Client: The target is the bacterial cysteine metabolism repressor.

Target sequence: MKVSTRGRYALRLMLDLALNNTGEPVRLKDVAKRQEISEKYLEQIISILNKAGFVKSVRGPAGGYSLKRKPEEYTVGMILRLTEGSLAPVDCVEDGADCGREDQCVTVMLWKKLNDAINSVVDNITLADLVEWQMQKSNEYVI

Starting binder: GEEEAELKTPAFSDAMFYAVNQVDEGKMSLEQVLAYLIEKGLSPFQRKVIMEPARMRAAKVAAAQ

Computed backbone of the complex, before any changes:
């Protein structure tokens, strides 16, 4: 599994919205400036997030985007699977996959272990955890 | 593909957020989550995508007890 640029930037966009979750919509221009990602590319990503119901939009000059839910409700895996589809390292470990060799190929056990490890990381880390990590890093520089 | 498009709907996202939160709060078992997702009419692929994080959160909750 290799996380695409779309997946990495979706995480950074969602994290930026969480860090700026003050009750007012966040403008993509401000995200683009803070994250050093082109606004045009962020528009592509936010369209996916908005269509899926991960964010809500407010139209008009004071408009923008905000999280639809609390940061602790979003796992990293939810965001990545939305942009990547599957996070499985190989197809034969996905639920519903049938490679026809499962009972004769011990390497499937290896791939299942790797898949479980991936899921245990991305499904147990939330957007709120990433916010906390960011705040801890920022406090290191204050001292 | 058509499976990836299934993940980009509010109906899928609402069910996913609800189910995973209920597991995280200890209010639903994995069996109850699966029944809920079937009742909501989610496809086998949509249910698979939700059951992965649900299993991980259930394991985390069990380990904390």
């Amino acid at each position: 599994m290799k996380v695409s640029t779309r997946g990495r930037y979706a995480l950074r966009l969602m994290l930026d919205l969480a860090l700026n979750n003050t009750g007012e919509p966040v403008r993509l221009k401000d995200v683009a400036k803070r994250q050093e990602i082109s606004e045009k590319y962020l528009e592509q990503i936010i369209s996916i997030l908005n269509k899926a119901g991960f964010v809500k939009s407010v139209r008009g000059p004071a408009g923008g985007y905000s999280l639809k839910r609390k940061p602790e409700e979003y796992t990293v895996g939810m965001i990545l699977r939305l942009t990547e589809g599957s996070l499985a390292p190989v197809d034969c470990v996905e639920d519903g996959a049938d490679c026809g060799r499962e009972d004769q190929c011990v390497t499937v056990m290896l791939w299942k272990k790797l898949n479980d490890a991936i899921n245990s990381v991305v499904d147990n880390i939330t957007l709120a955890d990433l916010v906390e990590w960011q705040m801890q890093k920022s406090n290191e520089y204050v001292i | 593909g058509e499976e990836e498009a299934e993940l980009k709907t509010p109906a899928f996202s609402d069910a996913m957020f609800y189910a995973v939160n209920q597991v995280d709060e200890g209010k639903m078992s994995l069996e109850q989550v699966l029944a809920y997702l079937i009742e909501k009419g989610l496809s086998p692929f949509q249910r698979k995508v939700i059951m992965e994080p649900a299993r991980m959160r259930a394991a985390k909750v069990a380990a904390a007890q």

Consultant: All structures and binding effects here are computational predictions, not experimental measurements.

Client: What does the binder mutation F17L do?

Consultant: F17, in helix 2, lies against target F54, R69, E73, Y74 and M78. Predicted binding is greatly reduced, so the parent sequence stays. The candidate has no reliable placement; leucine probably cannot fill the space of the flat ring.

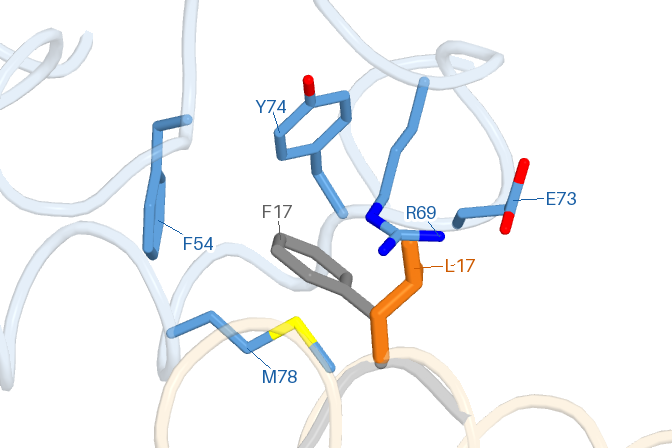
F17L laid onto the parent's pose, with the old side chain gray, the new one orange, and target F54, R69, E73, Y74 and M78 blue. The close-ups each come from a single predicted structure, whose polar contacts are dashed; some don't hold up in repeat predictions, and the text doesn't count them.

Client: And D14N, in the same helix?

Consultant: D14 forms salt bridges with target K68 and R69. Predicted binding is essentially unchanged, and D14 stays. Asparagine hydrogen-bonds to R69, which may compensate for the missing charge.

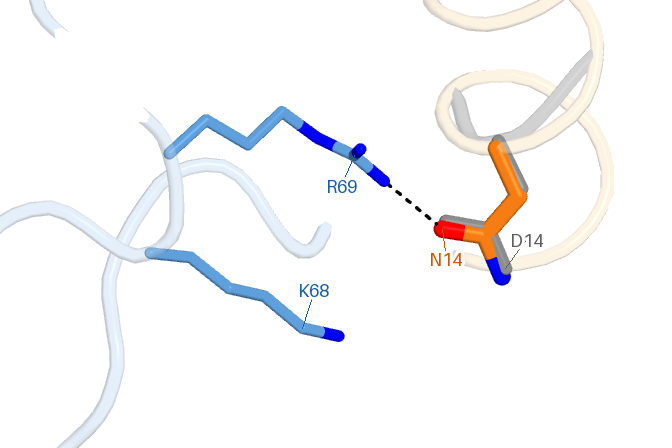
D14N beside target K68 and R69.

Client: What about T9W?

Consultant: This loop threonine only grazes target K51 and A52. The mutation is predicted to be severely damaging and is dropped. No dependable complex emerges, possibly because tryptophan is too bulky here.

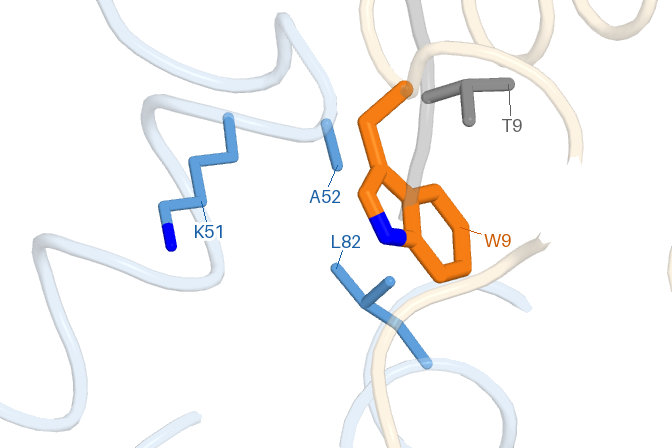
T9W with target K51, A52 and L82.

Client: How does L7K fare?

Consultant: L7, in helix 1, lightly brushes target A52, R81 and L82. Predicted binding is sharply reduced, so leucine remains. The candidate's position is uncertain, but a positive charge near R81 may be unfavorable.

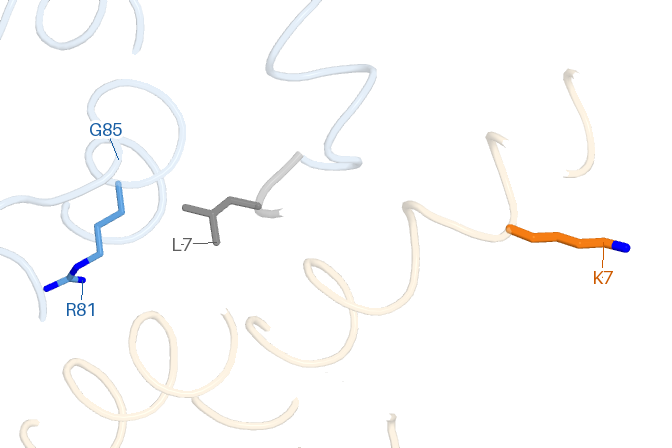
L7K laid onto the parent's pose, near target R81 and G85.

Client: What happens with R57K?

Consultant: R57, in helix 4, has marginal contact with target D123, N124 and T126. Lysine is predicted to be tolerated but is not adopted. It skims only T126, while nearby binder contacts are both gained and lost, perhaps balancing out.

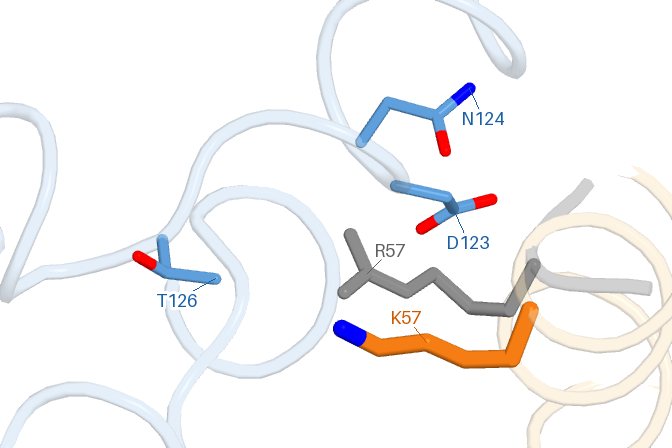
R57K with target D123, N124 and T126.

Client: And P53Y?

Consultant: P53, also in helix 4, rests against target D123. Predicted binding is reduced, and proline stays. The bound arrangement is unclear; a large ring may crowd this spot.

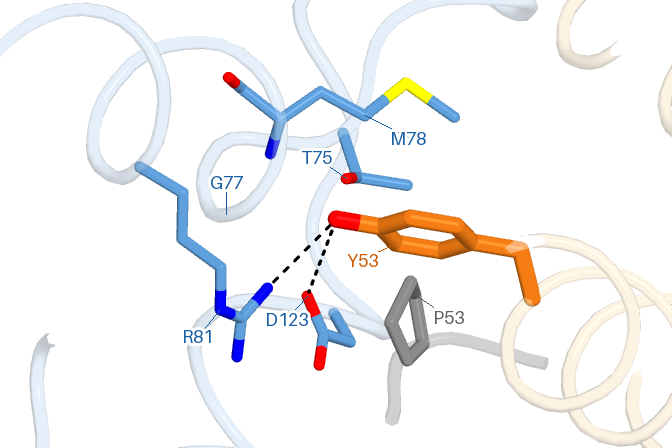
P53Y among target T75, G77, M78, R81 and D123.

Client: What does F17Y do?

Consultant: It adds a hydroxyl to the ring lying among target F54, R69, E73, Y74 and M78. This is predicted to be highly damaging and is discarded. There is no trustworthy pose, but burying a polar group may be costly. Together with F17L, this suggests a site fitted to phenylalanine.

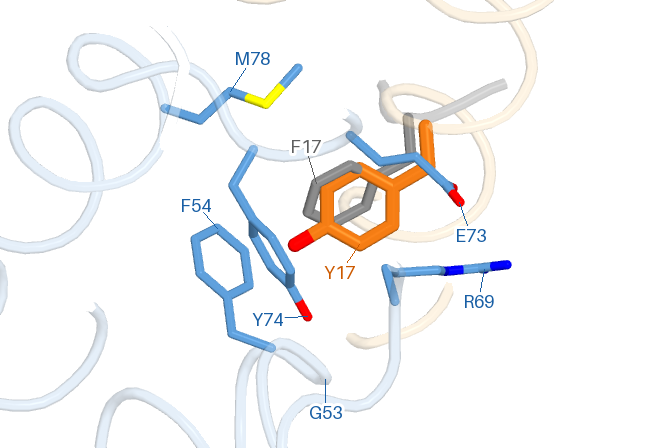
F17Y with target F54, R69, E73, Y74 and M78.

Client: How about its neighbor, with M16V?

Consultant: M16 touches target F54 and M78. With valine, predicted binding is reduced, so the parent sequence stands. The new contacts are uncertain. Short, branched valine probably cannot reach as far, and it also suits helices less well.

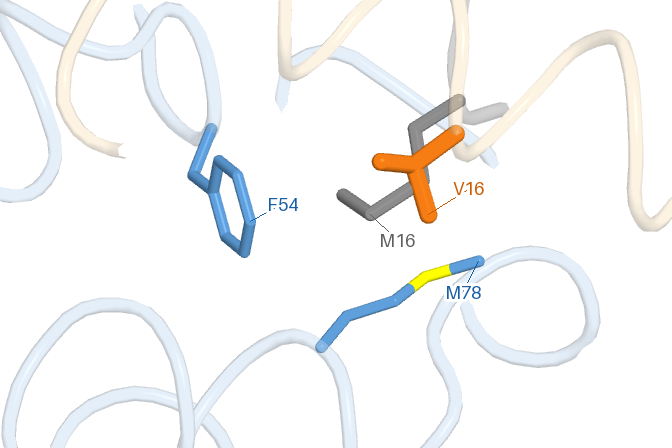
M16V beside target F54 and M78.

Client: And K60G?

Consultant: K60, late in helix 4, leans on target N124. Glycine is predicted to be tolerated, though it is not kept. It makes no lasting target contact, suggesting that the lysine contributes little.

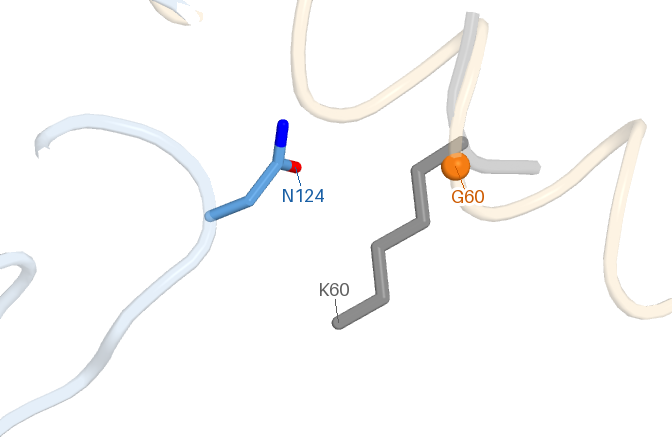
K60G near target N124.

Client: What comes of E52Q?

Consultant: E52, in helix 4, hydrogen-bonds to target N119 but sits near the similarly charged D95. Predicted binding is about unchanged, and E52 stays. Glutamine touches N119 and hydrogen-bonds to target D123. Binder K8 and K48 lose contacts, however, possibly offsetting any relief from repulsion.

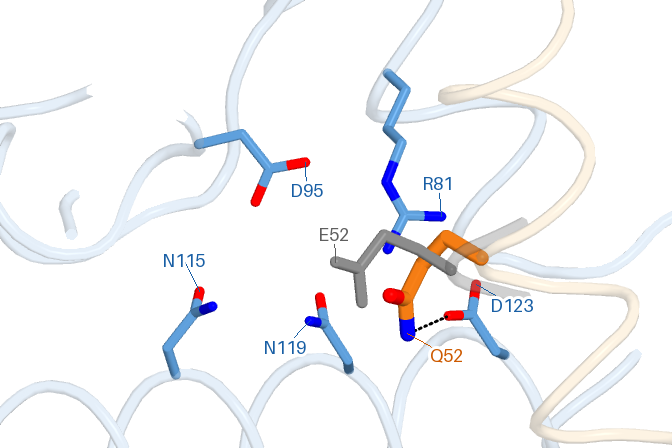
E52Q with target R81, D95, N115, N119 and D123.

Client: And E4S, in helix 1?

Consultant: E4 lies against target G85. The mutation is predicted to be tolerated but is not carried forward. Serine has no persistent partner, so the original contact seems dispensable.

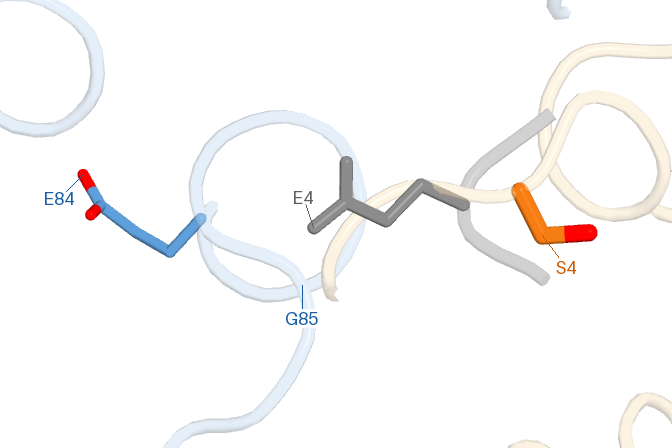
E4S near target E84 and G85.

Client: How does M56Q fare?

Consultant: M56, in helix 4, rests on target N119, S120 and D123. Predicted binding is improved, and this candidate becomes the parent sequence. Glutamine keeps those contacts, while binder R57 gains a hydrogen bond to target N124. An amide probably suits this polar surface better than methionine does.

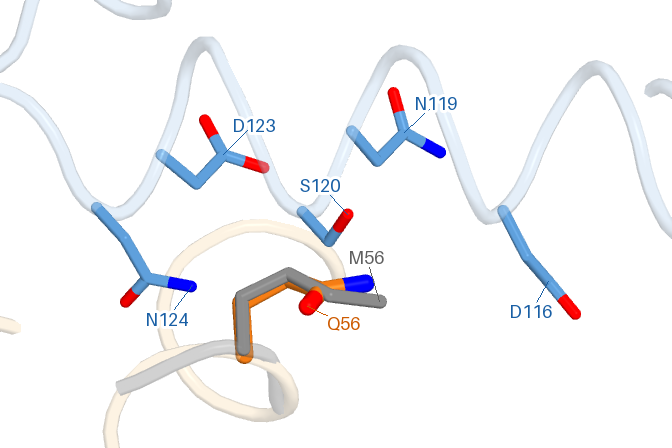
M56Q with target D116, N119, S120, D123 and N124.

Client: What does F17Y do in this parent sequence?

Consultant: F17 still meets target F54, R69, E73, Y74 and M78. Again predicted binding is greatly reduced, and phenylalanine stays. The candidate cannot be placed reliably; presumably the hydroxyl remains hard to accommodate.

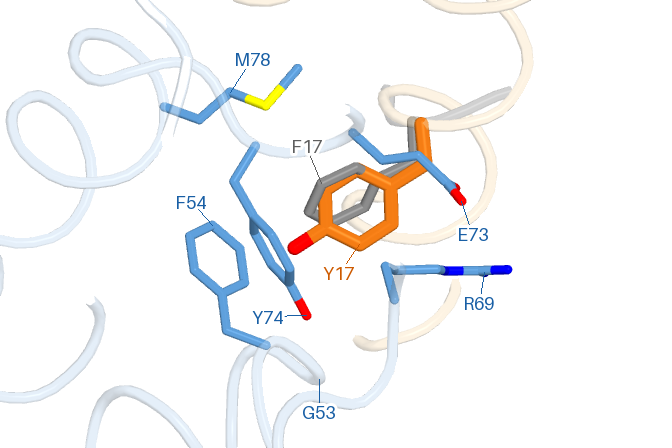
F17Y among target F54, R69, E73, Y74 and M78.

Client: And K60R?

Consultant: K60 still touches target N124. Arginine leaves predicted binding effectively unchanged and is not retained. It hydrogen-bonds to the N124 backbone, and binder R57 to that of target D123. Such bonds may add little where water competes for them.

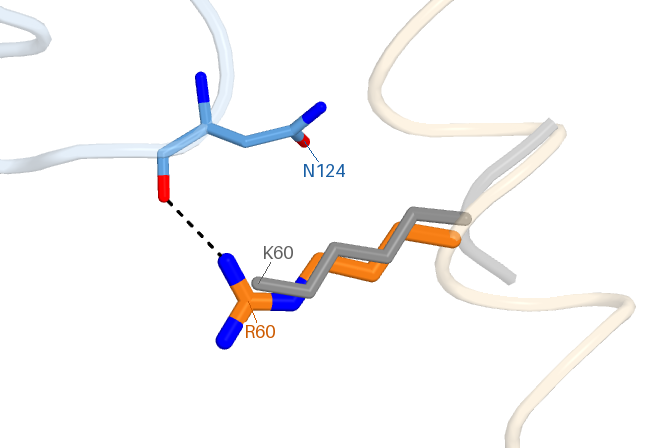
K60R beside target N124.

Client: What about P53D?

Consultant: P53 sits against target D123. Aspartate is predicted to be very damaging, so proline remains. No clear pose results, though repulsion from D123 is plausible. Since tyrosine also fares poorly, the position seems to favor something compact and uncharged.

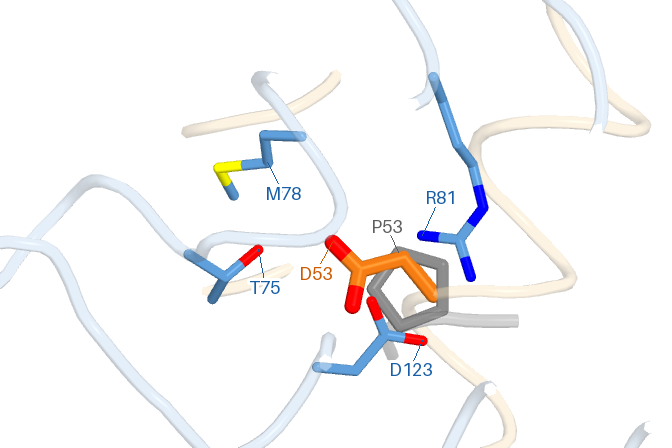
P53D with target T75, M78, R81 and D123.

Client: What happens with K8Q?

Consultant: This loop lysine touches target I48 and lies near the target's positively charged R6. The mutation is predicted to be advantageous and joins M56Q in the parent sequence. Glutamine keeps the I48 contact, and binder L7 now meets target L82. Removing the charge repulsion is a likely reason.

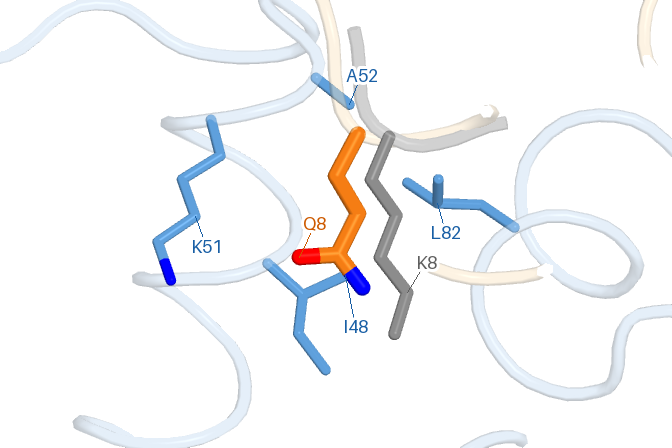
K8Q with target I48, K51, A52 and L82.

Client: And V49Q?

Consultant: V49, in helix 4, contacts target R81. Here predicted binding is improved, and the mutation is kept. Glutamine reaches both R81 and target S86. Binder L7 shifts from target L82 to R81 and G85, binder Q8 hydrogen-bonds to the L82 backbone, and binder D14 loses its salt bridge with target K68. The longer polar side chain may help the binder settle against this region.

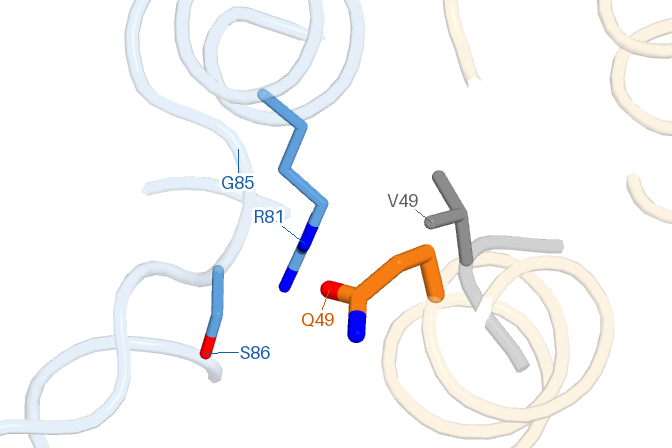
V49Q with target R81, G85 and S86.

Client: Which design is best overall?

Consultant: The one combining K8Q, V49Q and M56Q. Its predicted binding is greatly improved over the start, and its interface is modelled with confidence.

Final binder: GEEEAELQTPAFSDAMFYAVNQVDEGKMSLEQVLAYLIEKGLSPFQRKQIMEPARQRAAKVAAAQ

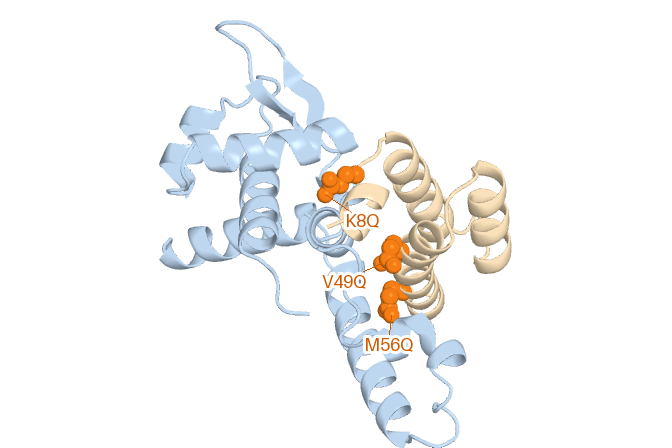
The final complex, with the target pale blue, the binder pale orange and the mutated side chains as orange spheres.

Client: So what does this target want from a binder?

Consultant: The predictions favor a hydrophobic center on binder helix 2, with F17 and M16 against target F54 and M78, and V20 alongside. Position 17 prefers phenylalanine to leucine or tyrosine, and position 16 prefers long, flexible methionine to valine.

Around that center, they favor neutral, polar glutamine: at binder position 8 by target I48 and L82, at 49 by R81 and S86, and at 56 by N119, S120 and D123. Binder positions 4, 14, 52, 57 and 60 accept the substitutions tried, without predicted gain.

They disfavor lysine in place of binder L7, tryptophan in place of T9, and tyrosine or aspartate in place of P53. Even a residue that makes little contact may leave no room for added bulk or charge.